The target, an HxlR family transcriptional regulator, offers a chemically mixed site. A largely nonpolar helical patch lies near a protruding loop and several charged side chains, so a binder must cover greasy surface without stranding polar groups. Here the binder is a nanobody, and both chains are numbered sequentially, without an antibody scheme. Nothing was tested at the bench: the structures and all effects on binding are a model's predictions.

Target sequence: MAVGIQAEGHPGGARRDGFHSDCPGRVLFRHVANRWGVLILTALRHGPLRFAALRDGVDGISEKMLSRNLRDLVRDGLVHREVEPTTPPGVTYSLTPLGEQLAARVHGLLTWVGDHTPDVLAARRRHDEARP

Starting nanobody, the first running best: QVQLQESGGGLVQAGGSLRLSCAASGSTSSILVTGWYRQAPGKEREQVAGIASDGVTTYADSVKGRFTISRDNDTVYLQMNSLKPEDTAVYYCAALAKDPGGGGYFPEYWGQGTQVTVSS

Modelled complex:
Amino acid sequence: MAVGIQAEGHPGGARRDGFHSDCPGRVLFRHVANRWGVLILTALRHGPLRFAALRDGVDGISEKMLSRNLRDLVRDGLVHREVEPTTPPGVTYSLTPLGEQLAARVHGLLTWVGDHTPDVLAARRRHDEARP
Amino acid sequence: QVQLQESGGGLVQAGGSLRLSCAASGSTSSILVTGWYRQAPGKEREQVAGIASDGVTTYADSVKGRFTISRDNDTVYLQMNSLKPEDTAVYYCAALAKDPGGGGYFPEYWGQGTQVTVSS
Repeated sequence: MAVGIQAEGHPGGARRDGFHSDCPGRVLFRHVANRWGVLILTALRHGPLRFAALRDGVDGISEKMLSRNLRDLVRDGLVHREVEPTTPPGVTYSLTPLGEQLAARVHGLLTWVGDHTPDVLAARRRHDEARP
Repeated sequence: QVQLQESGGGLVQAGGSLRLSCAASGSTSSILVTGWYRQAPGKEREQVAGIASDGVTTYADSVKGRFTISRDNDTVYLQMNSLKPEDTAVYYCAALAKDPGGGGYFPEYWGQGTQVTVSS
């Protein structure tokens, strides 16, 4: 009975499940921190998109890889899949409230990369020029 | 690079209507989604409506049935009907676009905002 009280916050004792190779947090990290997950979440930040719009917006993704990543993100509760009442029926993908929180943080990371790539490249040149 | 310019804000009595416009210029063919957001004093910015490049639209529950988003060429409109004092906010246009270099990120562009004030 005492275990039930603690389970409401975090099952088990560890707060850092995402850093073990066989824990649920590590699996989630792989879904959202890979190239395709990052790009899909970011593409959906301003509203729903159909499959073809997502494929076209995420440069270089195959239909098979897009479908696989969407399935994982839907199962994770980060993306919502909805069948539209159109003729023919359309399927749209959107961020859930949880997915919106994550996508905002992912977007921040991508923005930092875009803003600071020149600084990183300059540092790399200085390091490489200092080599004997 | 995309630039967004909002217009159409102003003062209106409750029950009235306004039409906001968001004119996009620059690399507009790269836009995936254009959206309207609003921020009232002391509140967080919230999405009001969005329109994707393929025409898919979305609306916040608080405005559904009263607001309509549409697009004509590079201009996105927000028709706001049956306005309430609670709709008073600065309204921002935003666009999510694909990076022309294919670097794998989606740049975000924002307008300067336009004030909408609904008096009781």

## Candidate 1: position 52

The first swap puts glutamate in place of the binder's Ala52, a CDR2 residue that grazes target Pro48 and Leu49. Predicted affinity falls sharply. The model cannot place this variant reliably, perhaps because a long, charged side chain fits poorly against those nonpolar residues.

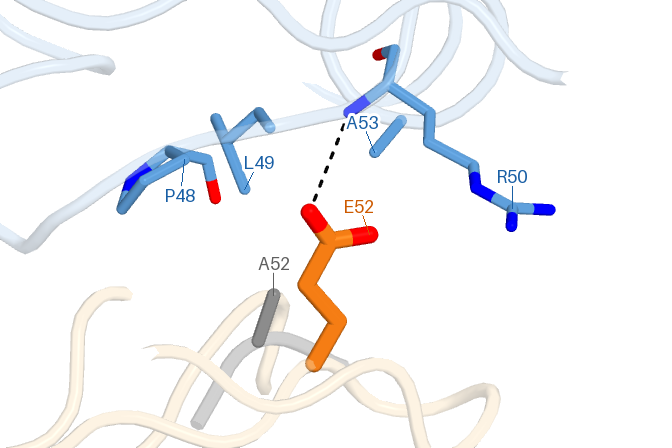
Glutamate in place of Ala52 near target Pro48 and Leu49, with the old side chain gray, the new one orange and target residues blue. These views use one predicted model apiece and draw its polar contacts as dashes; the description keeps to bonds found in a majority of the models.

## Candidate 2: position 108

Tyrosine goes in place of Glu108 in CDR3, which salt-bridges target Arg45, hydrogen-bonds to His46 and touches His107. The candidate underperforms in silico. Its pose is uncertain, but losing the carboxylate's polar interactions is a plausible cause.

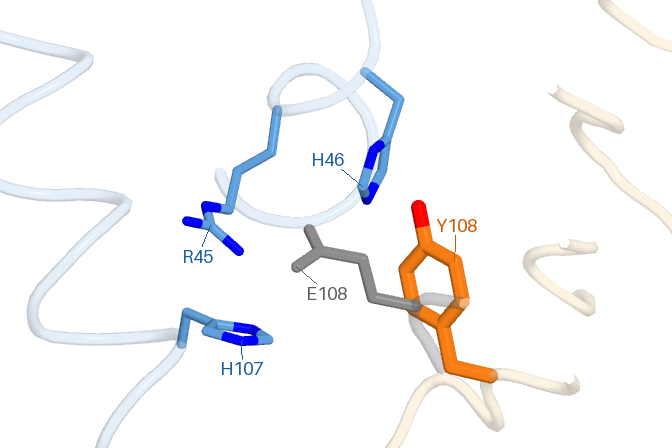
Tyrosine in place of Glu108, with target Arg45, His46 and His107.

## Candidate 3: position 105

Next comes arginine in place of CDR3's Tyr105, which rests against target Leu110. Predicted affinity holds about level. The arginine meets target Gly114 instead, while binder Lys98 and Asp99 engage target Gly57. Gains and losses may cancel, and the starting design stays.

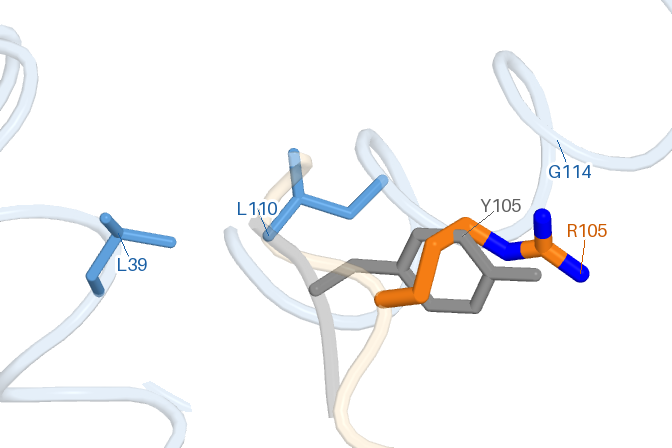
Arginine in place of Tyr105, with target Leu39, Leu110 and Gly114.

## Candidate 4: position 104

This candidate has proline in place of Gly104, a CDR3 residue skimming target Leu39 and Leu110. It ranks about the same and is not kept. Proline's contact is equally faint, and new contacts from binder Lys98 and Tyr105 bring no clear benefit. Glycine's flexibility seems dispensable here.

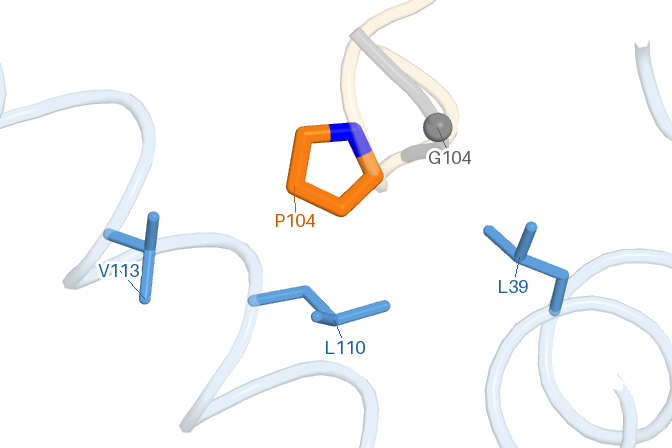
Proline in place of Gly104, with target Leu39, Leu110 and Val113.

## Candidate 5: position 96

The swap is tryptophan in place of Leu96, which sits early in CDR3 against target Ala43 and His46. Predicted affinity rises, making this the running best.

Tryptophan both leans on His46 and hydrogen-bonds to it, something leucine's side chain cannot do, and this probably helps. Binder Leu32, Asp54 and Lys98 also gain contacts with target Ala53, Arg50 and Asp56, respectively. The gain comes despite losses, including binder Glu108's salt bridge and Tyr105's contact with target Leu110.

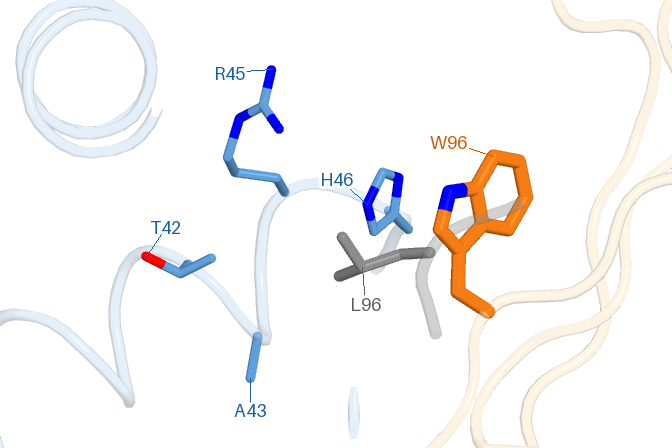
Tryptophan in place of Leu96, with target Thr42, Ala43, Arg45 and His46.

## Candidate 6: position 101

With Trp96 carried forward, phenylalanine goes in place of Gly101, which brushes target Asp59 from CDR3. The design ranks lower. The ring makes only the same glancing contact, so it may add exposed hydrophobic bulk for no return.

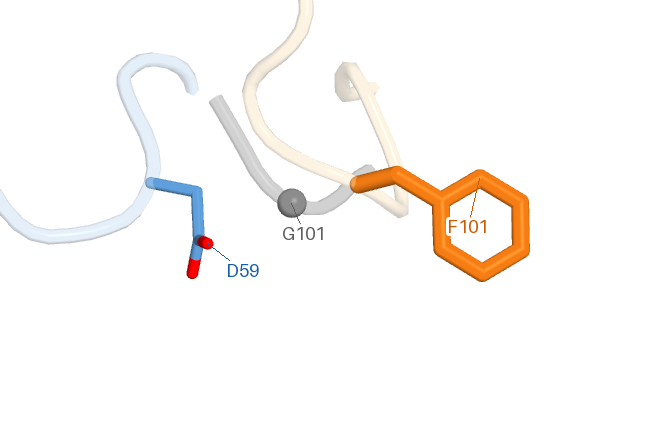
Phenylalanine in place of Gly101, with target Asp59.

## Candidate 7: position 32

In CDR1, histidine goes in place of Leu32, which nestles against target Leu49, Ala53 and Gly57. A large decrease in predicted affinity follows, and no dependable pose emerges. This small nonpolar surface probably suits leucine better than a polar ring.

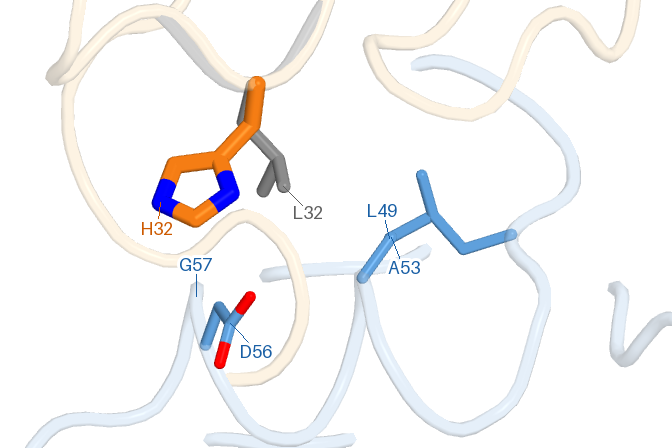
Histidine in place of Leu32, laid onto the earlier design's pose, with target Leu49, Ala53, Asp56 and Gly57.

## Candidate 8: position 101

Now leucine is tried in place of Gly101, the marginal neighbor of target Asp59. It underperforms the running best in silico. The leucine finds no lasting partner, and binder Leu32 loses target Leu49 and Ala53. Since phenylalanine also ranks lower, the loop may need glycine's small size or backbone freedom.

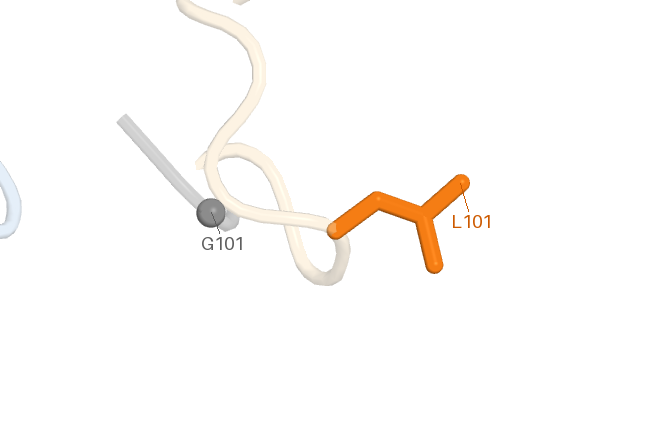
Leucine in place of Gly101, with the old binder laid onto the new pose and no target residue close enough to draw.

## Candidate 9: position 106

This swap puts alanine in place of Phe106, whose ring lies against target Thr42 and Ala43. The candidate ranks far lower. With only a methyl group left, the model finds no convincing placement, suggesting that the ring anchors CDR3 on this helix.

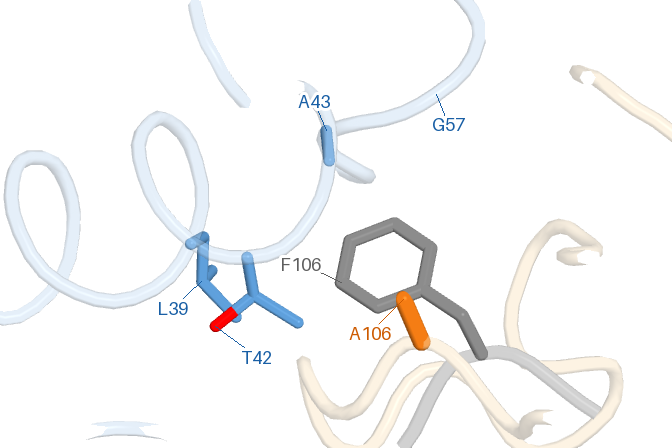
Alanine in place of Phe106, with target Leu39, Thr42, Ala43 and Gly57.

## Candidate 10: position 56

Isoleucine goes in place of Val56, which contacts target Pro48 and Arg50 from CDR2. Predicted affinity hardly moves, and valine stays. Isoleucine additionally reaches target Leu49 and Thr92, so there appears to be room for the extra carbon but little reward.

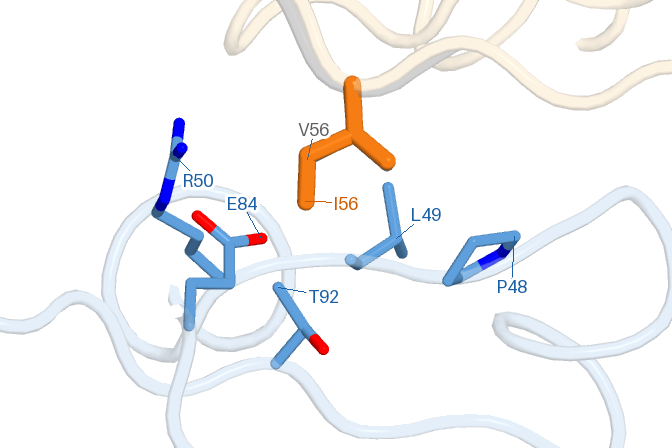
Isoleucine in place of Val56, with target Pro48, Leu49, Arg50 and Thr92.

## Candidate 11: position 53

Here aspartate is in place of the binder's Ser53, a CDR2 residue in faint contact with the target's Ala53. Predicted affinity decreases. The binding pose is unresolved, though a charge may be unwelcome beside that methyl group.

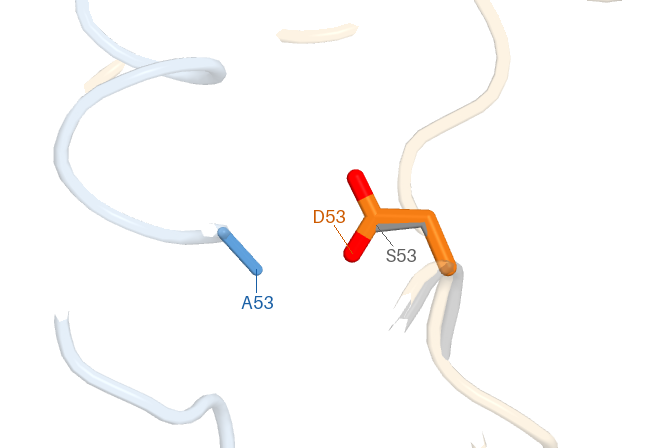
Aspartate in place of Ser53, laid onto the earlier design's pose, with target Ala53.

## Candidate 12: position 98

The next swap is tyrosine in place of CDR3's Lys98, which lies along target Asp56 and Gly57. Predicted affinity falls steeply, and the model settles on no trustworthy pose. A flexible, positive side chain likely suits this acidic stretch better than a broad neutral ring.

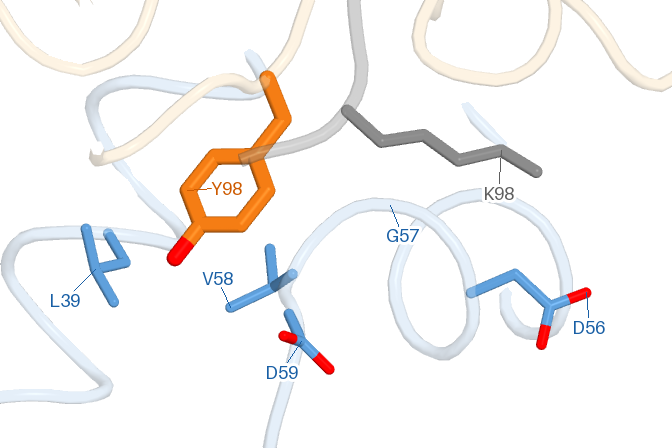
Tyrosine in place of Lys98, with target Asp56, Gly57, Val58 and Asp59.

## Candidate 13: position 104

Aspartate goes in place of Gly104, which in the running best lightly contacts target Leu39, Thr42 and Leu110. This variant ranks lower. It docks differently, with the aspartate against target Phe51. Because proline was tolerated earlier, negative charge is a likelier culprit than the loss of glycine.

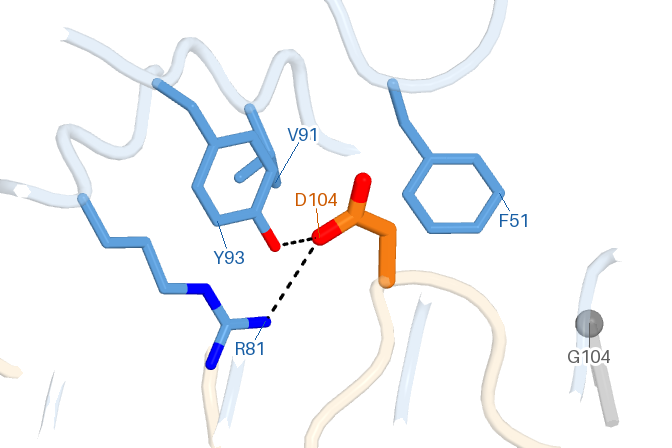
Aspartate in place of Gly104, with the old binder laid onto the new pose, showing target Phe51, Arg81, Val91 and Tyr93.

## Candidate 14: position 53

This time arginine goes in place of binder Ser53, at the fringe of target Ala53. The result underperforms in silico. The pose shifts, arginine finds no steady partner, and binder Leu32 and Lys98 lose contacts. Both charges fare worse than serine, hinting that the position prefers something small and neutral.

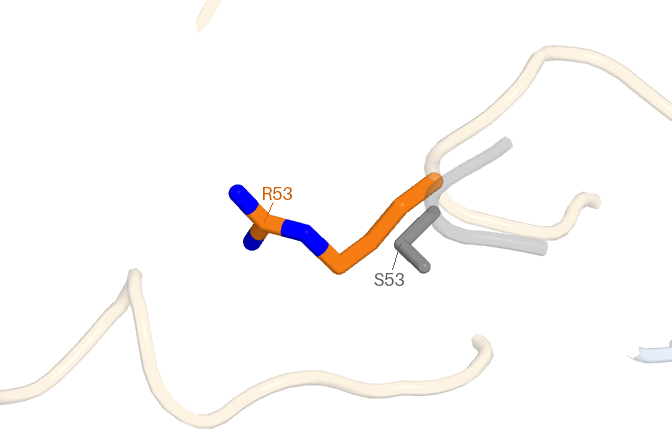
Arginine in place of Ser53, with the old binder laid onto the new pose and no target residue within drawing range.

## Candidate 15: position 104

Arginine is tried in place of Gly104, again starting from light contact with target Leu39, Thr42 and Leu110. The candidate outperforms the running best in silico and replaces it.

The arginine has no persistent target contact, so direct interactions do not explain the gain. Neighboring Tyr105, however, now lies against target Leu39 and Leu110. A reshaped loop may be responsible, and attraction toward acidic target residues would fit aspartate's opposite outcome.

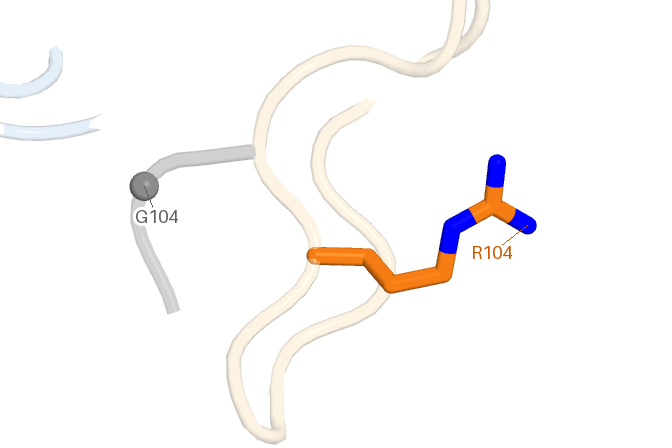
Arginine in place of Gly104, with the old binder laid onto the new pose and no target residue near enough to show.

## Candidate 16: position 100

On the design carrying Trp96 and Arg104, arginine goes in place of Pro100, a CDR3 residue just reaching target Asp59. Predicted affinity increases, and the swap is kept.

Arg100 salt-bridges target Asp56 and hydrogen-bonds to its backbone. Binder Lys98 also pairs with Asp56, Asp99 forms a backbone hydrogen bond with target Asp59, and Arg104 reaches target Gly114, although Leu32 loses target Ala53. Complementary charge probably helps, and removing proline may free the backbone to align.

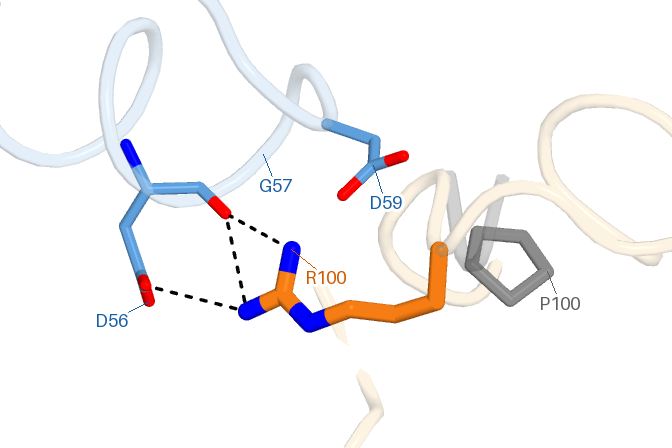
Arginine in place of Pro100, with target Asp56, Gly57 and Asp59.

## What this target wants

The overall best combines Trp96, Arg100 and Arg104. It ranks far higher than the start, with a confidently predicted interface in which Arg104 also salt-bridges target Asp115.

Final nanobody: QVQLQESGGGLVQAGGSLRLSCAASGSTSSILVTGWYRQAPGKEREQVAGIASDGVTTYADSVKGRFTISRDNDTVYLQMNSLKPEDTAVYYCAAWAKDRGGGRYFPEYWGQGTQVTVSS

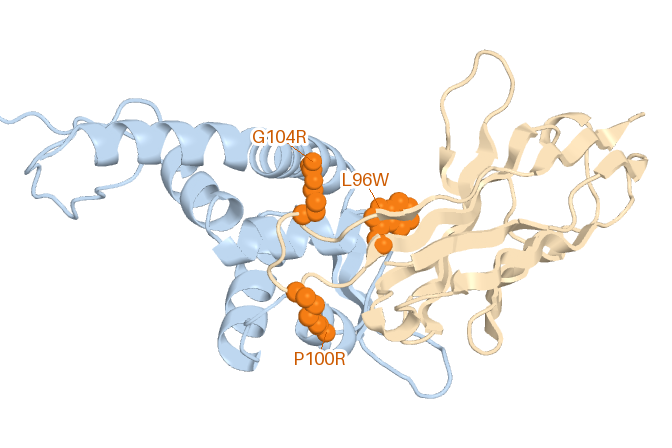
The whole final complex, with the target pale blue, the binder pale orange and side chains that differ from the start as orange spheres.

The predictions favor a nonpolar core: binder Phe106 covering target Leu39, Thr42 and Ala43, and Leu32 against target Leu49 and Gly57. Target His46 suits an aromatic hydrogen-bond donor at binder position 96, while valine or isoleucine at 56 serves beside target Pro48. Around that core they favor positive side chains, with Lys98 and Arg100 facing target Asp56 and Arg104 near Asp115.

In the binder, they disfavor shrinking Phe106, making position 32 polar, and putting tyrosine at 98 or 108. They also weigh against glutamate at 52, either charge at 53, hydrophobic bulk at 101 and aspartate at 104.